The target was a DUF177 domain-containing protein from a Flavobacteriales bacterium, possibly a single domain of it: MDALKEHTVEFAGLKDGLHDLHFTLDDAFFAAAADEELHGGSCAVAVKLDKNPNLLVADLHLVGSVRLDCDHCNAPLDHPVDGRLRQVYHLNGRQRFDGDDDVIGLDPDDHAIQLTHPMYECLRLALPARRVHPPGGCDPAVDAILDHQRGTPAGNDPRWSALNALKDKR

The starting design was a 72-residue minibinder: MSHHHHHKGRSEEFKKIVKMIEELIKESAKSSPRKRKQARYVLKIAEESDGEDSLELLKMLLRMLREDEEQQ

The site lay across the target's strands and neighboring loops, where nonpolar L55, V57 and V88 sat among charged residues such as D50, R86 and D102. The binder's second helix faced target R86 to H90 and the acidic loop at D100 to D102, while its third helix covered the stretch from D50 to V57 and also reached R86. All structures and outcomes here were computed, and none was confirmed by experiment. Each mutant was built from and compared with the working design, the best one up to that point.

## Mutant 1: K37->R

K37->R, in the second helix, was predicted to be beneficial and entered the working design. The lysine had formed salt bridges with target D100 and D102, whereas the arginine in this model paired only with D102. Both side chains suit an acidic loop, and the contacts did not explain the gain.

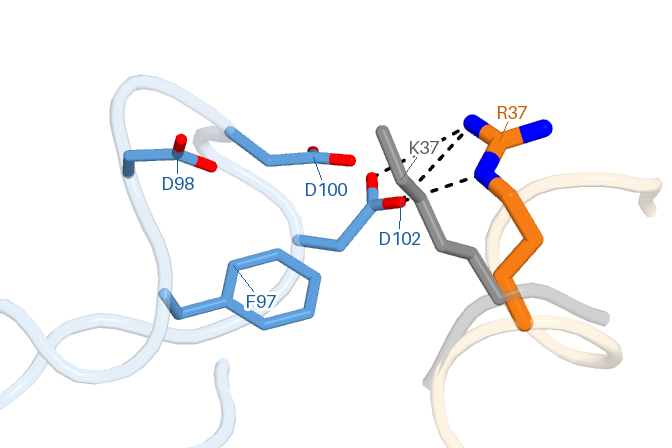
K37->R near target D100 and D102, with the old side chain gray, the new one orange and target residues blue. These views use one predicted model apiece and draw its polar contacts as dashes; the text goes by what most predictions agree on, which may be fewer bonds.

## Mutant 2: M64->F

With M64->F, in the third helix, the design was predicted to bind much worse. Like methionine, phenylalanine rested against target V57 and R86, but its backbone no longer hydrogen-bonded to R86, and binder M60 lost touch with target K51. A rigid ring may have fitted this space less well than a flexible chain, and M64 stayed.

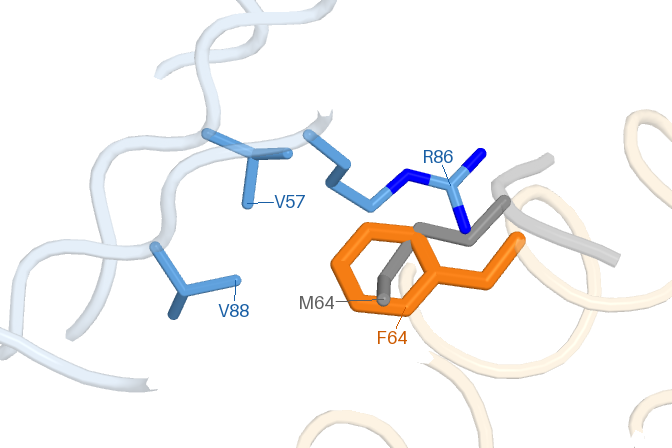
M64->F beside target V57, R86 and V88.

## Mutant 3: Q38->Y, E48->D, R63->L

Combining Q38->Y and E48->D in the second helix with R63->L in the third was predicted to be strongly deleterious, and none was kept. Q38 had hydrogen-bonded to the target backbone at R86 and D102, while E48 and R63 had paired with target R96 and D50, respectively. The mutant could not be placed reliably on the target, and the loss could not be assigned to one edit.

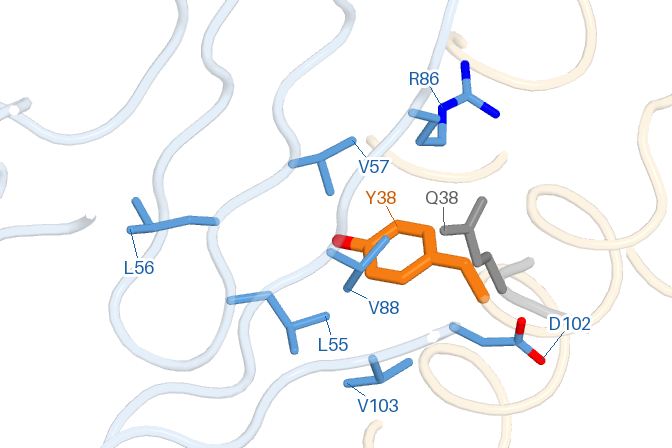
Q38->Y laid onto the earlier design's pose, near target R86, V88 and D102.

## Mutant 4: Q38->K

Q38->K alone was predicted to make binding much worse and was discarded. Besides its hydrogen bonds, glutamine had nestled among target R86, V88 and D102; with lysine, the binder's position became uncertain. An amide can both donate and accept hydrogen bonds, which probably suited the exposed target backbone better than a positive charge did.

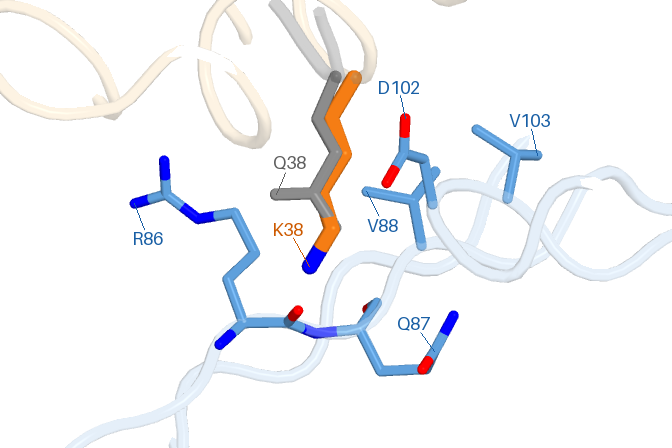
Q38->K among target R86, V88 and D102.

## Mutant 5: E48->V

In the second helix, E48->V was predicted to be highly deleterious, so glutamate remained. Its salt bridge to target R96 disappeared, and valine made no lasting contact in return. The missing charge may have mattered, as may valine's weaker tendency to form a helix.

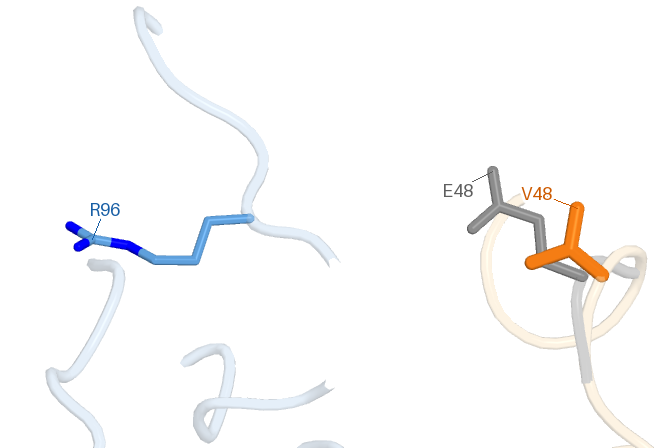
E48->V and target R96.

## Mutant 6: R63->I

The third-helix mutant R63->I was predicted to bind far worse and was set aside. Arginine had lain against target L18 while pairing with D50, and isoleucine held on to neither. Nearby, binder M60 and M64 also lost interactions, suggesting that the long, positive side chain helped to seat this helix.

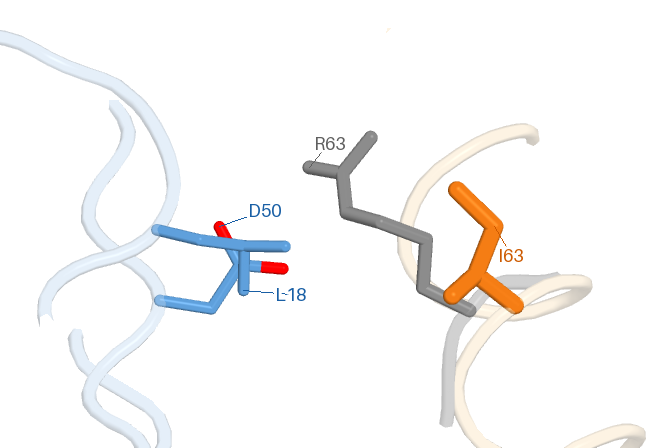
R63->I near target L18 and D50.

## Mutant 7: R34->Y

R34->Y, in the second helix, was predicted to be strongly deleterious. Arginine had hydrogen-bonded to target Q87 and the backbone of R86 and D101, and had formed a salt bridge with D102. Tyrosine gave no dependable arrangement of the complex, plausibly because a neutral hydroxyl cannot replace a charged group that donates hydrogen bonds in several directions. R34 was retained.

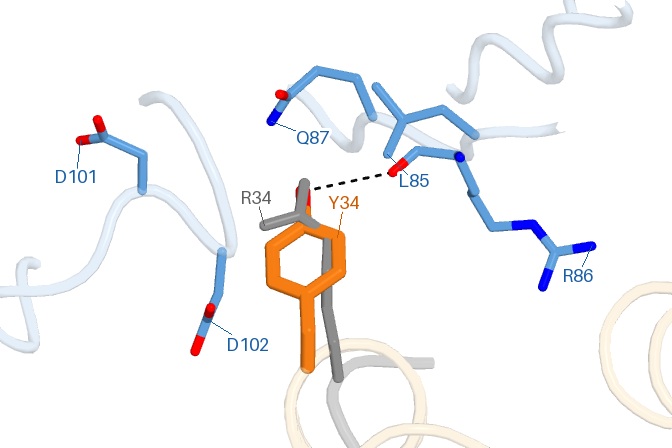
R34->Y with target R86, Q87, D101 and D102.

## Mutant 8: D68->G

Much worse binding was predicted for D68->G, late in the third helix, and the edit was dropped. Aspartate had formed a salt bridge with target R86, whereas glycine made no persistent contact. Beyond removing that charge pair, glycine's flexibility may have loosened the helix.

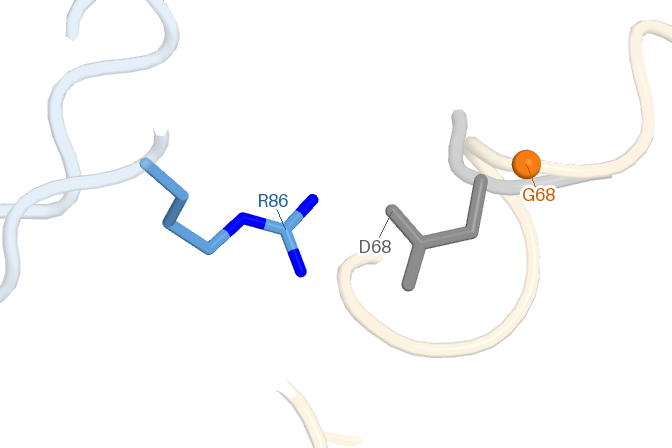
D68->G and target R86.

## Mutant 9: Q38->L

Q38->L was predicted to be highly deleterious, leaving glutamine in place. Leucine is similar in size, but its side chain cannot make glutamine's hydrogen bonds to the backbone of target R86 and D102. As with lysine, no reliable placement emerged, which suggested that filling the space was not enough.

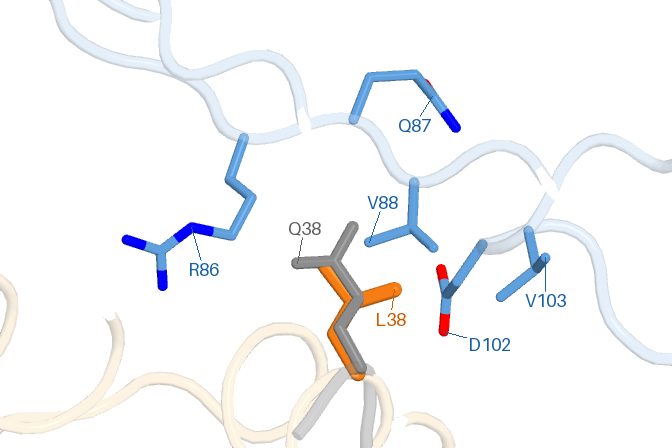
Q38->L among target R86, V88 and D102.

## Mutant 10: M60->Y, M64->D, E67->K

A mutant carrying M60->Y, M64->D and E67->K, all in the third helix, was predicted to bind far worse and was not kept. M60 had spanned target D50, K51, N52, L55 and V57, but tyrosine touched only L55 and V57. D64 gained a salt bridge to target R86 while giving up the packing on V57, and K67 lost glutamate's pairing with target K48. The binder also shifted, separating its Y41 from target H90. The new salt bridge apparently did not offset these changes, though no single edit could be blamed.

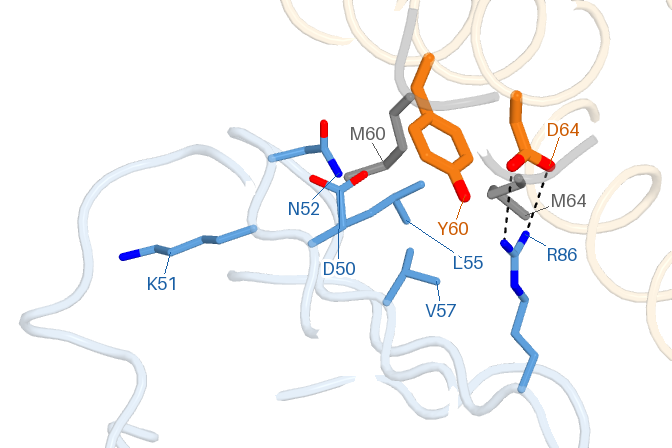
M60->Y and M64->D near target D50, N52, L55, V57 and R86.

## Mutant 11: E56->S

E56->S, in the third helix, was predicted to be beneficial and joined R37 in the working design. Glutamate had only grazed target N52, and serine brushed N52 and P53. A small, neutral residue may have sat more easily beside this loop, but such faint contacts offered no clear explanation.

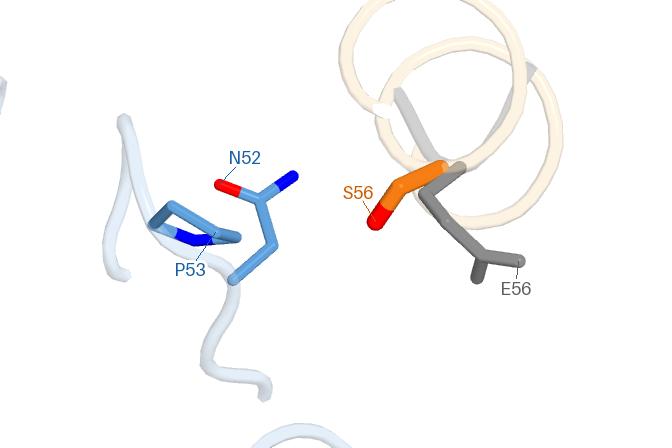
E56->S beside target N52 and P53.

## Mutant 12: L57->I, E67->S, Q71->N

With L57->I and E67->S in the third helix and Q71->N in the tail beyond it, the design was predicted to bind better, and all three were carried forward. Isoleucine kept leucine's contacts with target N54 and L55, though not N52. Serine gave up the salt bridge to target K48 and only skimmed D59 and R86, while asparagine lay against target R84 as glutamine had. Removing a negative charge near target D59 may have eased repulsion, but the edits were never tried separately.

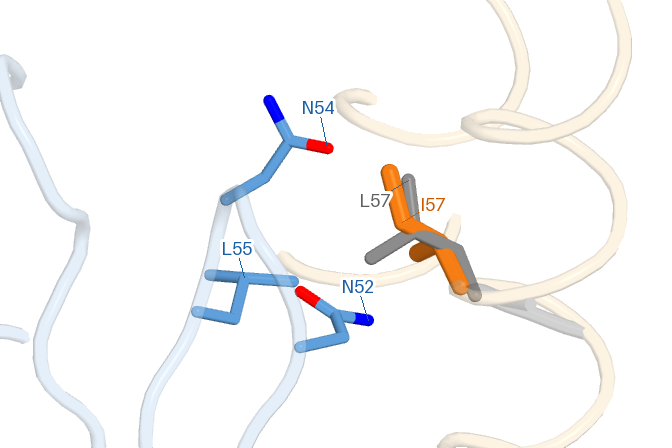
L57->I near target N52, N54 and L55.

## Mutant 13: M60->T

M60->T was predicted to be deleterious, and methionine stayed. Threonine hydrogen-bonded to target N52 but lost the broad packing that had extended from D50 to V57, and binder R37 lost a salt bridge it had by then formed with target D100. A short polar side chain probably could not make up for uncovering the target's nonpolar L55 and V57.

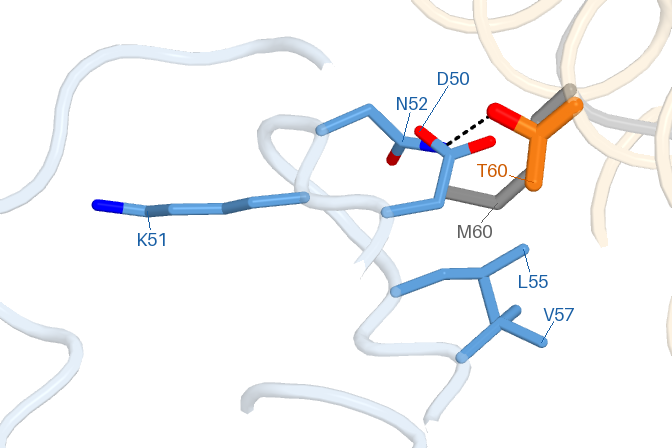
M60->T with target D50, K51, N52, L55 and V57.

## Mutant 14: H6->N, I21->V, M60->T

Together, H6->N, I21->V and M60->T were predicted to make binding worse, and the working design was unchanged. Binder positions 6, in the opening loop, and 21, in the first helix, had no stable contact with the target before or after. T60 again hydrogen-bonded to target N52 and this time touched D50, still missing L55 and V57. Given its effect alone, M60->T was the likeliest cause.

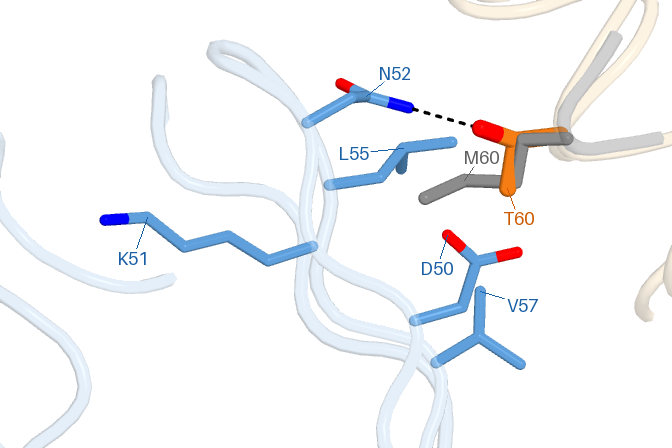
M60->T in the combined mutant, near target D50, N52, L55 and V57.

## Mutant 15: Q38->M, I57->N, M60->F

The combination of Q38->M, I57->N and M60->F was predicted to be strongly deleterious and was discarded. It removed the amide that had bonded to the target backbone, put a polar residue where isoleucine had met target L55, and replaced the flexible M60 with a ring. Any of these could have contributed, and the modelled complex was too uncertain to reveal new contacts.

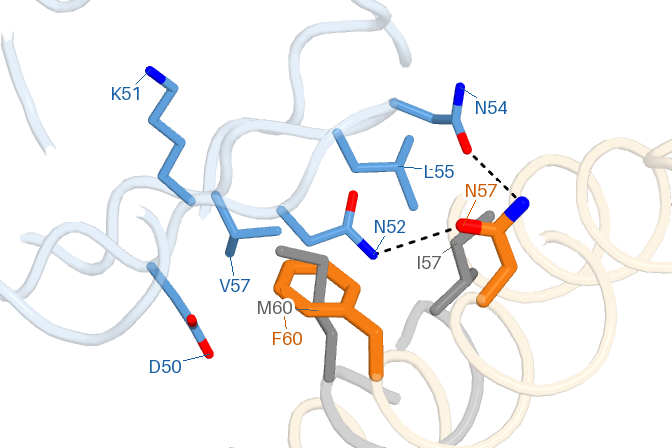
M60->F and I57->N near target N52, N54, L55 and V57.

## The final design and what the predictions favored

The best design was mutant 12, which carried K37->R, E56->S, L57->I, E67->S and Q71->N: MSHHHHHKGRSEEFKKIVKMIEELIKESAKSSPRKRRQARYVLKIAEESDGEDSLSILKMLLRMLRSDEENQ

It was predicted to bind far better than the starting design, and its interface was modelled with confidence.

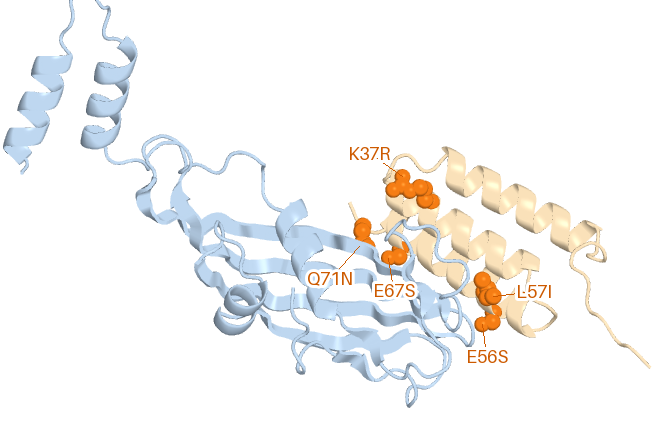
The whole final complex, with the target pale blue, the binder pale orange and side chains that differ from the start as orange spheres.

On the binder's second helix, the predictions favored precise polar contacts: arginine at 34 for target R86, Q87 and D102, glutamine at 38 for the target backbone, and arginine over lysine at 37 beside the acidic loop. Glutamate was preferred to valine at 48, although its salt bridge was not among the final contacts. Binder Y41 and I45 met target H90, and binder V42 met L55, but these were never varied.

On the third helix, the predictions favored flexible methionines at 60 and 64 and a nonpolar residue at 57 over target L55 and V57, flanked by binder R63 and D68 pairing with target D50 and R86. There was room for change at the margins, where serine was accepted at 56 and 67. The predictions argued against replacing the binder's Q38, putting aromatic rings at 34 or 64, shortening M60 to a polar residue, and removing the charges at 48, 63 or 68.